Substitutions in an antibody Fv against a PadR-like transcriptional regulator

The target was an archaeal transcriptional regulator of the PadR-like family, or possibly one domain of it: MSQLPRELKKGLIELSILGILSRGRKYGLEIIKELDSLSNGFLKIKEGTLYPALHRMEARGLIESEWEIVESGIPRKYYKLTDEGIKKYEEGKKIWKVMVESMNNILGENDE

The starting antibody Fv, numbered sequentially along each chain, was: VH: EVKLQESGPSLVKPSQTLSLTCSVTGDSSKVKLLSWIRQFPGNRLEYMGFVYYTGSTKYNPSLKSRISITRDTSKNQYYLDLNSVTTEDTAVYYCANNGPEYWGQGTTVTVSS VL: DIELTQSPATLSVTPGNSVSISCRASQSVLQEDGAYYLFWYQQKSHESPRLLIKYGDELNSGIPSRFSGSGSGTDFTLSINSVETEDLAVYFCQQISPNNKTFGGGTKLEIK

Co-folded model of the target and the binder:
């Protein structure tokens, strides 16, 4: 896959971030690393893409941030799901399952 | 709540070691990083260094050869030692918790013969 | 090392008017976690500094909403909308990085 359409990538990124944060709080580099690792490079993104997405999600009340001072002496900013973020994730996951099943049927990609 | 109070001599002679204490009261378990910061005449602030709760320290490179930050966890006290002081070390000295989130009141130290 | 240049050094204002204070960094204060590690402090006469703004634009708890922060990369601004007489103070920006933590030179706000 040489390039993912921007509109499709943007929608996948939000649900992917919700999925990553469902497993516990993360800071930005962890989110980037996990997106890359879990998608085998398909969702490799940079800070310039991640931070605006996190800002929009925080403004919509889906995530919140908290601060913890780490050994390097920086007050590292972590993100975690809010209750509304958890709801949005669970809804998004259900929709994704339907989308995958539907597209597999249409495309003839069914396997057991 | 965490409260920070600096103490030590107000006057130190050149070439001596400046030794200050930061006493922590209240919920001292919330102190993960204790920093020292100084403010020179004319308002300029300089970050000096910190000790992390694991015992790890990190110092401003400009002070590295002269500074030591230590602690006594049984007394909830943190210490600043600055060796070989000159009149240029005259400042108000602060301790601060978890980065500069909470600052002590500060203590004025004059280096003069 | 990241140097911070504040301007102006001194500002005079009539109560009720608004002011802006600039902080320029010699290099970006964006960290790998996607946040700008730029902080603003207020120091009234004979007091220790008080934290106003975190991460460039986040109002600290208990700080009046007439204070706000903005900016990105290397250029940051502290704004005080409708200045009050109690805002007489020196204002500092600070960057925090793993290598060092540096402060701007300060801006003295005088009330006419």
């Amino acid at each position: 896959m040489s390039q993912l359409p921007r509109e499709l990538k943007k929608g996948l990124i939000e649900l992917s971030i919700l999925g990553i944060l469902s497993r516990g709080r993360k800071y930005g580099l962890e989110i980037i690393k996990e997106l890359d690792s879990l998608s085998n490079g398909f969702l490799k993104i940079k800070e310039g893409t991640l931070y605006p997405a996190l800002h929009r999600m925080e403004a919509r009340g889906l995530i919140e941030s908290e601060w913890e001072i780490v050994e390097s002496g920086i007050p590292r900013k972590y993100y975690k799901l809010t209750d509304e973020g958890i709801k949005k994730y669970e809804e998004g996951k259900k929709i994704w399952k339907v989308m995958v099943e539907s597209m597999n049927n249409i495309l003839g990609e069914n396997d057991e | 709540e965490v409260k920070l109070q600096e103490s030590g001599p107000s006057l130190v002679k050149p070439s001596q070691t400046l030794s200050l204490t930061c006493s922590v009261t209240g919920d001292s378990s919330k102190v993960k990083l204790l920093s020292w910061i100084r403010q020179f005449p004319g308002n300029r602030l300089e970050y000096m260094g910190f000790v992390y709760y694991t015992g790890s320290t990190k110092y401003n490179p400009s002070l590295k050869s002269r500074i030591s930050i230590t602690r006594d966890t049984s007394k909830n006290q943190y210490y600043l030692d600055l060796n070989s002081v000159t009149t240029e070390d005259t400042a108000v000295y602060y301790c601060a918790n978890n980065g500069p989130e909470y600052w002590g009141q500060g203590t004025t130290v004059t280096v003069s013969s | 090392d990241i140097e911070l240049t504040q301007s102006p050094a001194t500002l005079s204002v009539t109560p009720g008017n608004s002011v802006s204070i600039s902080c320029r960094a010699s290099q970006s204060v964006l960290q790998e976690d996607g946040a700008y590690y730029l902080f603003w402090y207020q120091q009234k006469s004979h007091e220790s500094p008080r934290l106003l703004i975190k991460y460039g634009d986040e109002l600290n708890s208990g700080i009046p909403s007439r204070f706000s922060g903005s900016g990105s990369g290397t250029d940051f601004t502290l704004s005080i909308n409708s200045v009050e007489t109690e805002d007489l103070a020196v204002y500092f920006c600070q960057q925090i990085s793993p290598n060092n933590k540096t402060f701007g030179g300060g801006t003295k706000l005088e009330i006419k």

All structures and binding effects described here, however plausible, were computed rather than measured.

The first trial introduced heavy-chain Gly99Leu, which was predicted to favor complex formation relative to the starting design. The glycine, in CDR-H3, had only grazed target Ile69, whereas leucine lay against both Ile69 and Pro75. Filling the space beside these nonpolar residues probably helped, although light-chain contacts also shifted, with Ala35 and Tyr37 reaching target Trp67. This variant became the current lead.

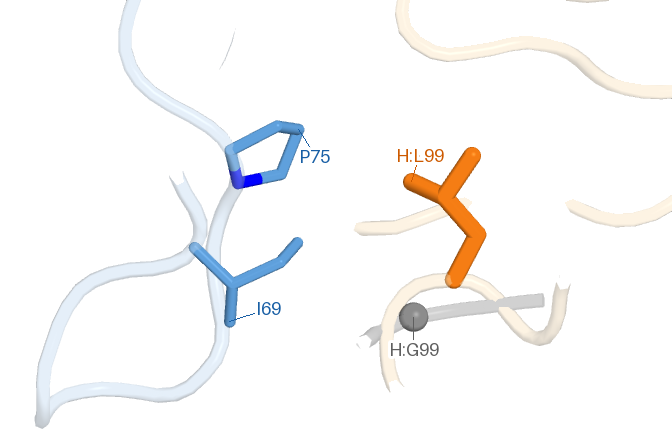
Heavy-chain Gly99Leu beside target Ile69 and Pro75, with the old residue in gray, the new one in orange and the target's residues in blue. In every panel, a dashed line is a polar contact in that particular model; the text counts only contacts that most of the models share.

The binder bearing heavy-chain Tyr52Ser + heavy-chain Ser56Leu + light-chain Glu32Tyr was predicted to stick to the target far worse than the current lead, and it could not be placed reliably. In CDR-H2, Tyr52 had lain along target Ile69, Val70 and Glu71 and hydrogen-bonded to the Ile69 backbone, while Ser56 had hydrogen-bonded to Glu71. Light-chain Glu32 had touched target Leu29, near the like-charged Glu47. Removing a ring and two hydrogen-bond donors from CDR-H2 was a plausible cause, but the three effects could not be separated. The set was discarded.

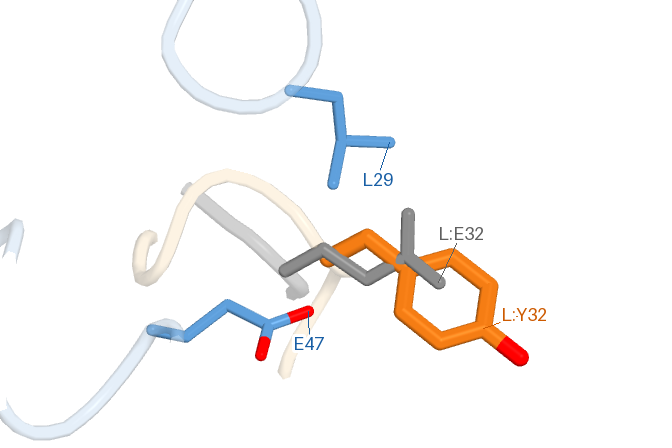
Light-chain Glu32Tyr with target Leu29 and Glu47.

Once heavy-chain Glu101Asp was introduced, the modelled interaction persisted essentially unaltered. The CDR-H3 glutamate had no stable target contact, and the shorter aspartate only brushed target Trp67. Gains and losses around it appeared to balance, and glutamate was retained.

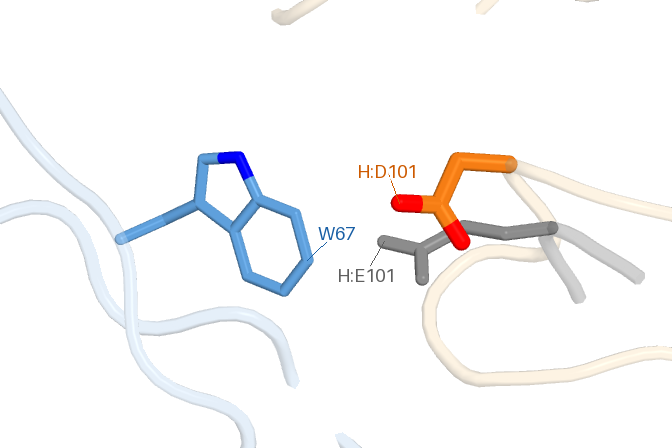
Heavy-chain Glu101Asp with target Trp67.

Heavy-chain Pro100Met reduced predicted binding relative to the current lead. Neither residue made lasting contact with the target, yet heavy-chain Asn98 lost target Ile69, light-chain Ile96 lost target Pro75, and light-chain Lys101 lost its hydrogen bond to the target Gly73 backbone. The rigid proline may have shaped CDR-H3 and so positioned the residues around it. Proline was kept.

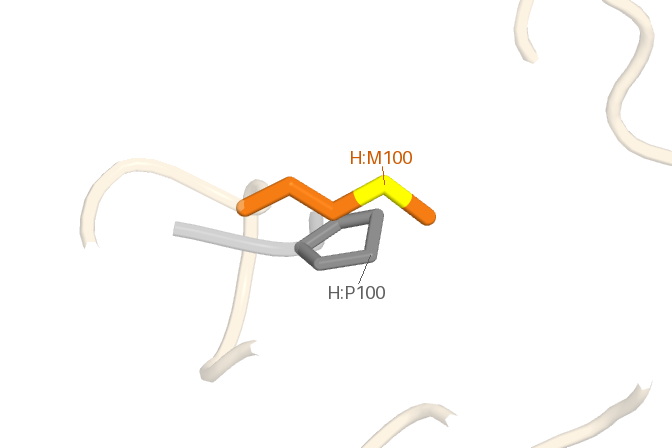
Heavy-chain Pro100Met, with no target residue close enough to be drawn.

Relative to the current lead, heavy-chain Leu99Phe seemed to leave modelled complex formation unaffected. The ring kept the contact with target Pro75 and exchanged Ile69 for Trp67, while heavy-chain Thr54 lost its hydrogen bond to target Glu71. The position apparently accepted either hydrophobic side chain, with no net return on the extra bulk, and leucine stayed.

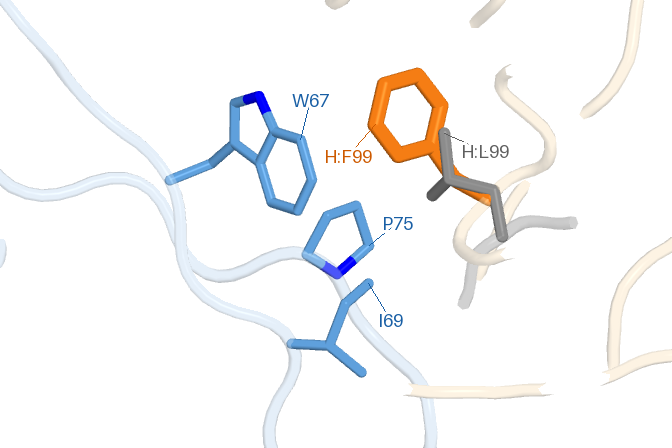
Heavy-chain Leu99Phe among target Trp67, Ile69 and Pro75.

The binder bearing light-chain Pro98Gly was expected to hold the target far less well than the current lead, and it yielded no dependable binding geometry. This CDR-L3 proline had made only a glancing contact with target Ile74, too little to explain the result. Exchanging the most constrained residue for the most flexible may have disturbed the loop's shape. The substitution was rejected.

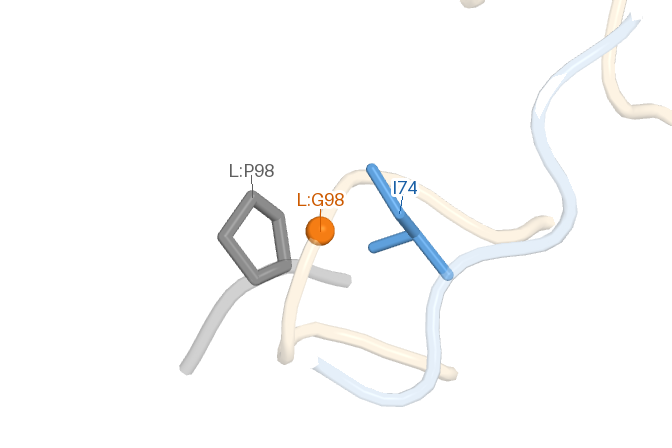
Light-chain Pro98Gly with target Ile74.

With heavy-chain Lys58Asn in place, the predicted interaction remained about the same. The CDR-H2 lysine had skimmed target Ser72, and asparagine made no persistent contact. This peripheral position seemed to contribute little, and the current lead was unchanged.

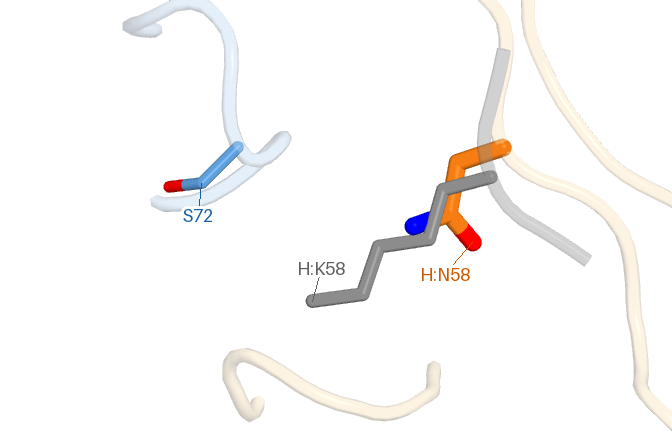
Heavy-chain Lys58Asn with target Ser72.

Heavy-chain Leu34Trp + heavy-chain Tyr52His + light-chain Tyr37Phe did essentially nothing to predicted binding. Position 34 stayed clear of the target with either side chain. His52 preserved the hydrogen bond to the target Ile69 backbone and the contacts with Val70 and Glu71. In CDR-L1, Phe37 still rested against target Trp67 and Pro75 but lacked the hydroxyl that had bonded to the Pro75 backbone. These conservative ring exchanges appeared tolerable, although opposing effects could have cancelled. None was carried forward.

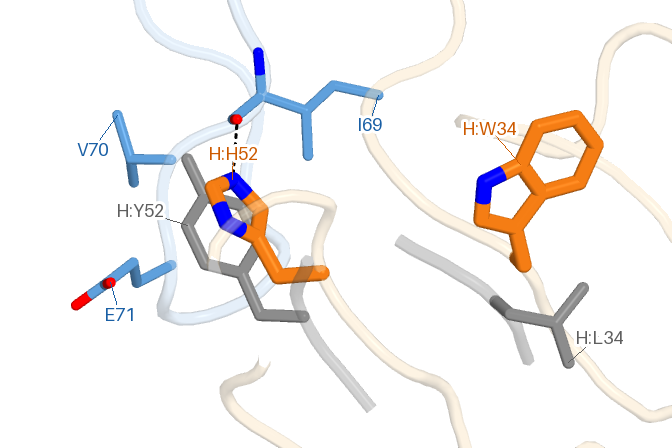
Heavy-chain Tyr52His and Leu34Trp, shown with target Ile69, Val70 and Glu71.

Compared with the current lead, light-chain Asp33Gly appeared to favor complex formation in the model. The CDR-L1 aspartate had pressed against target Tyr51, which glycine scarcely reached. Light-chain Leu30 and Tyr37 gained contact with target Ile74, and light-chain Glu32 moved from target Leu29 to Arg76, while heavy-chain Leu99 lost its contacts. Removing the side chain may have let CDR-L1 settle against the target strand bearing Ile74 and Arg76. This variant became the current lead.

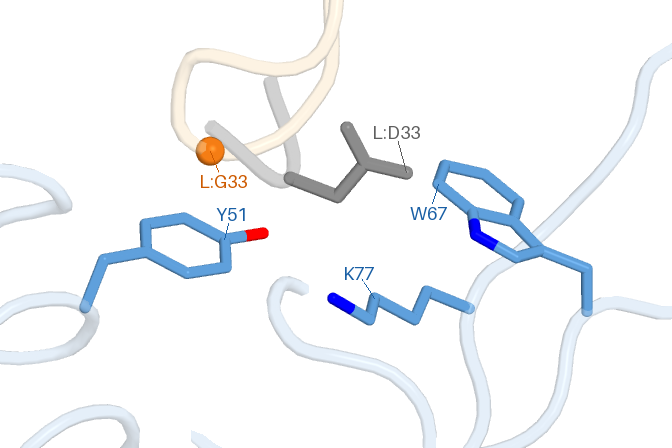
Light-chain Asp33Gly with target Tyr51, Trp67 and Lys77.

The binder carrying heavy-chain Tyr52Phe was predicted to bind about as well as the current lead. Phenylalanine gave up the hydrogen bond to the target Ile69 backbone but still covered Ile69, Val70 and Glu71, and light-chain Glu32 formed a salt bridge with target Arg76. The ring therefore seemed to matter more than its hydroxyl. Tyrosine was retained.

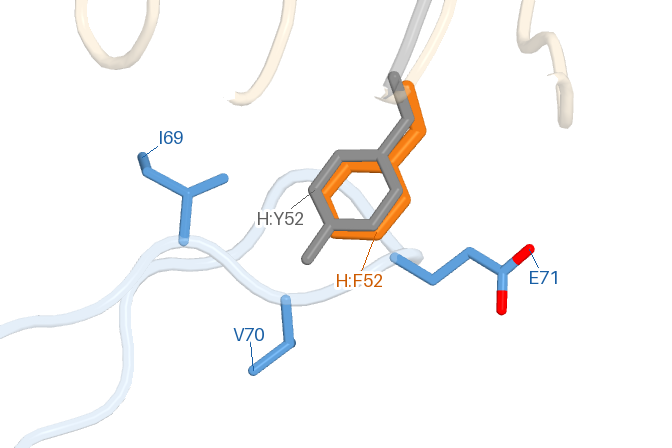
Heavy-chain Tyr52Phe against target Ile69, Val70 and Glu71.

Once heavy-chain Leu33Asn + light-chain Gly33Ile + light-chain Pro98Val was introduced, the computed interaction weakened sharply. In CDR-H1, Leu33 had sat against target Ile69 and Gly73, which the polar asparagine hardly reached. Light-chain Ile33 added contacts with target Gly28, Glu47, Leu50 and Tyr51, but the adjacent Glu32 lost target Arg76. Light-chain Val98 touched target Ile74 as lightly as proline had. The added contacts did not rescue the combination, and lost hydrophobic packing or altered light-chain loops could each have contributed. It was not adopted.

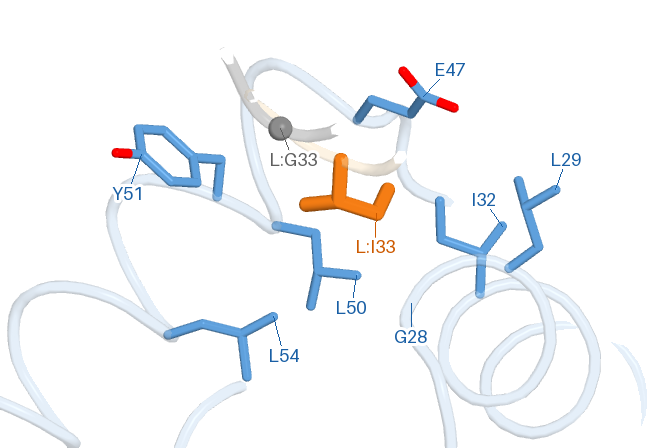
Light-chain Gly33Ile with nearby target residues including Gly28, Glu47, Leu50 and Tyr51.

Heavy-chain Tyr52Asn + light-chain Tyr55His + light-chain Ile96Arg greatly reduced predicted binding and left the position of the Fv uncertain. Heavy-chain Tyr52 had covered target Ile69 through Glu71, Tyr55 in CDR-L2 had lain against target Trp67 and Pro75, and Ile96 in CDR-L3 had also met Pro75. Smaller polar or charged side chains probably suited this largely nonpolar surface poorly, although no single substitution could be blamed. The current lead was kept.

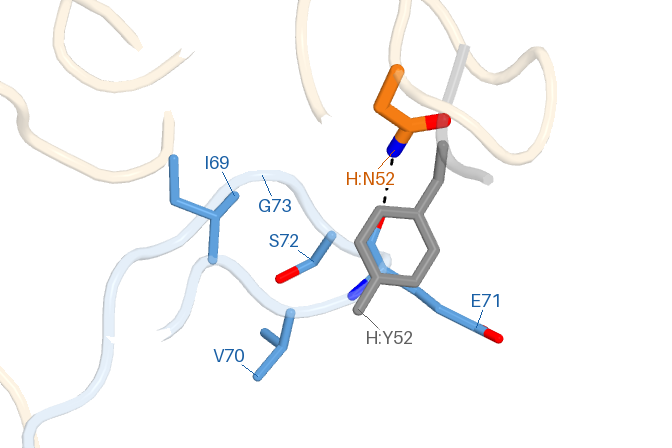
Heavy-chain Tyr52Asn with the target segment from Ile69 to Gly73.

Relative to the current lead, light-chain Pro98Phe was predicted to strongly disfavor complex formation. Phenylalanine engaged target Ser72 and Ile74 more fully than proline had, but light-chain Leu30 lost target Ile74 and light-chain Glu32 lost target Arg76. Since both glycine and phenylalanine had fared badly here, the backbone constraint of proline seemed more important than side-chain size. Proline was again retained.

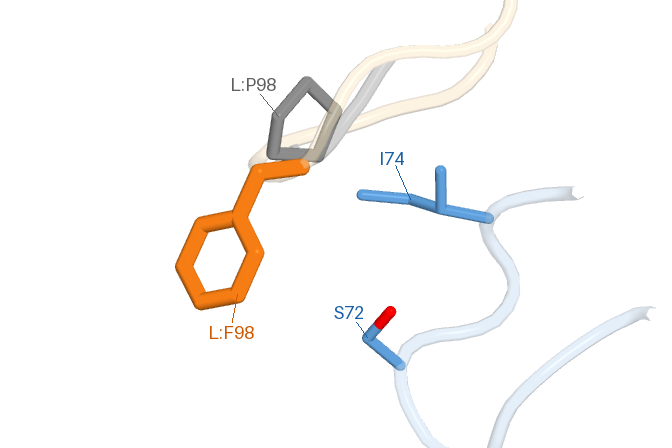
Light-chain Pro98Phe with target Ser72 and Ile74.

The binder bearing heavy-chain Phe50Leu was expected to stick far worse than the current lead, and no trustworthy complex was obtained. The CDR-H2 phenylalanine had lain against target Ser72 and Gly73, where the target chain turns between two strands. Because glycine leaves its backbone exposed, a broad, flat ring probably covered this turn in a way that branched leucine could not. The substitution was discarded.

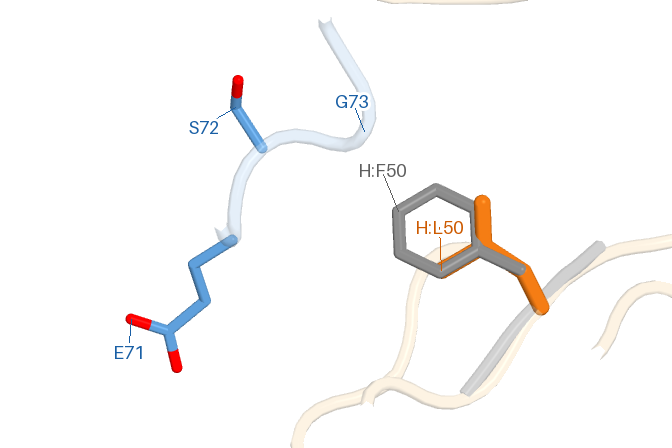
Heavy-chain Phe50Leu, laid onto the earlier design's pose, with target Glu71, Ser72 and Gly73.

Once light-chain Leu30Ile + Tyr37Leu + Lys101Arg was introduced, the modelled interaction strengthened. Ile30 relinquished the contact that leucine had made with target Ile74. Leu37 kept target Ile74 and Pro75 but gave up Trp67 and the hydrogen bond to the Pro75 backbone. In CDR-L3, Arg101 hydrogen-bonded to the backbone of target Gly73, which lysine had only approached. Light-chain Glu32 also gained target Trp67 and Ile74, and heavy-chain Leu99 regained target Pro75. The new hydrogen bond and the repacking may both have helped, but their contributions were not isolated. All three substitutions entered the current lead.

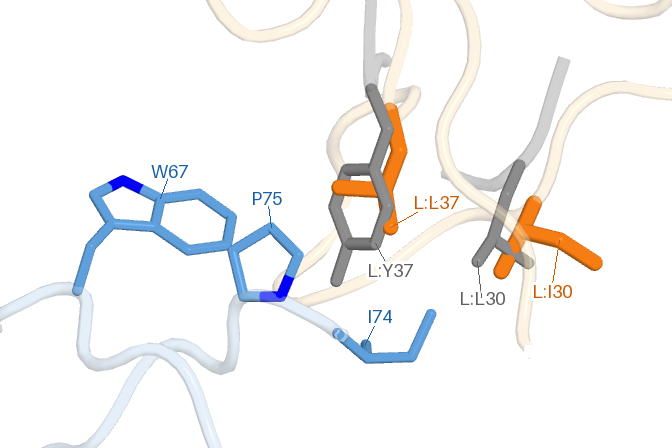
Light-chain Tyr37Leu and Leu30Ile, shown with target Trp67, Ile74 and Pro75.

Heavy-chain Phe50His + light-chain Gly33Lys + light-chain Glu58Ala reduced predicted binding by a large margin. His50 lost target Ser72 and retained only a faint contact with Gly73. Lys33 formed a salt bridge with target Glu47 and leaned on Tyr51, but its neighbor Glu32 lost target Ile74. Ala58, in CDR-L2, gave up a marginal contact with target Trp67. The result agreed with the earlier indications for phenylalanine at heavy-chain 50 and glycine at light-chain 33, without distinguishing between them. The set was rejected.

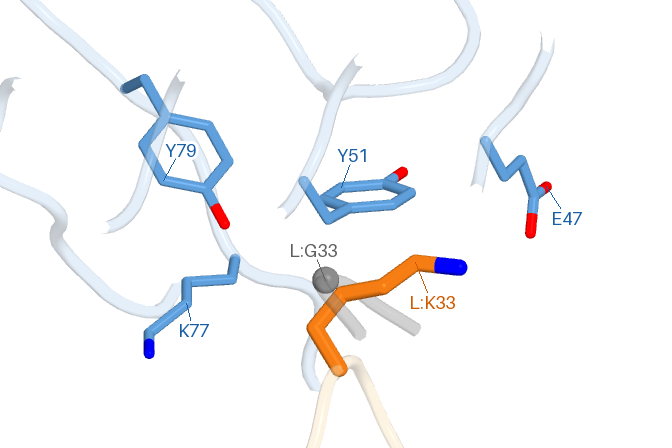
Light-chain Gly33Lys with target Glu47, Tyr51, Lys77 and Tyr79.

The best design overall carried heavy-chain Gly99Leu and light-chain Leu30Ile + Asp33Gly + Tyr37Leu + Lys101Arg. It was predicted to bind far better than the starting Fv, with a confidently modelled interface.

Its sequence was: VH: EVKLQESGPSLVKPSQTLSLTCSVTGDSSKVKLLSWIRQFPGNRLEYMGFVYYTGSTKYNPSLKSRISITRDTSKNQYYLDLNSVTTEDTAVYYCANNLPEYWGQGTTVTVSS VL: DIELTQSPATLSVTPGNSVSISCRASQSVIQEGGAYLLFWYQQKSHESPRLLIKYGDELNSGIPSRFSGSGSGTDFTLSINSVETEDLAVYFCQQISPNNRTFGGGTKLEIK

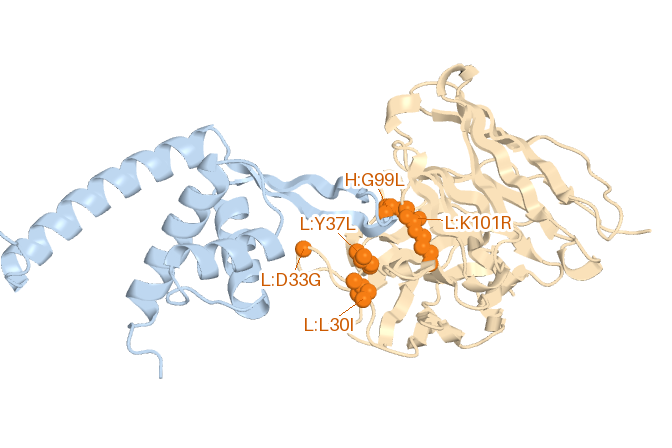
The whole final complex, with the target in pale blue, the binder in pale orange and the side chains that differ from the start as orange spheres.

Overall, the predictions favored a binder that gripped the target's two strands and connecting turn from Trp67 to Arg76. On the heavy chain, they favored phenylalanine at 50 over target Ser72 and Gly73, an aromatic ring at 52 along target Ile69 through Glu71, and leucine or phenylalanine at 99 against target Pro75. Heavy-chain Leu33 and light-chain Leu37, Tyr55 and Ile96 completed the hydrophobic cover of target Trp67, Ile69, Ile74 and Pro75, though none was tested alone. Polar contacts in the best model ran from heavy-chain Thr54 and Ser56 to target Glu71, from light-chain Arg101 to the target Gly73 backbone, and from light-chain Glu32 to target Arg76.

The predictions also favored proline at heavy-chain 100 and light-chain 98 and glycine at light-chain 33, probably for loop shape. They argued against replacing either proline or heavy-chain Phe50 and, on the evidence of combined substitutions only, against making the hydrophobic contacts polar or extending light-chain 33 toward target Glu47 and Tyr51.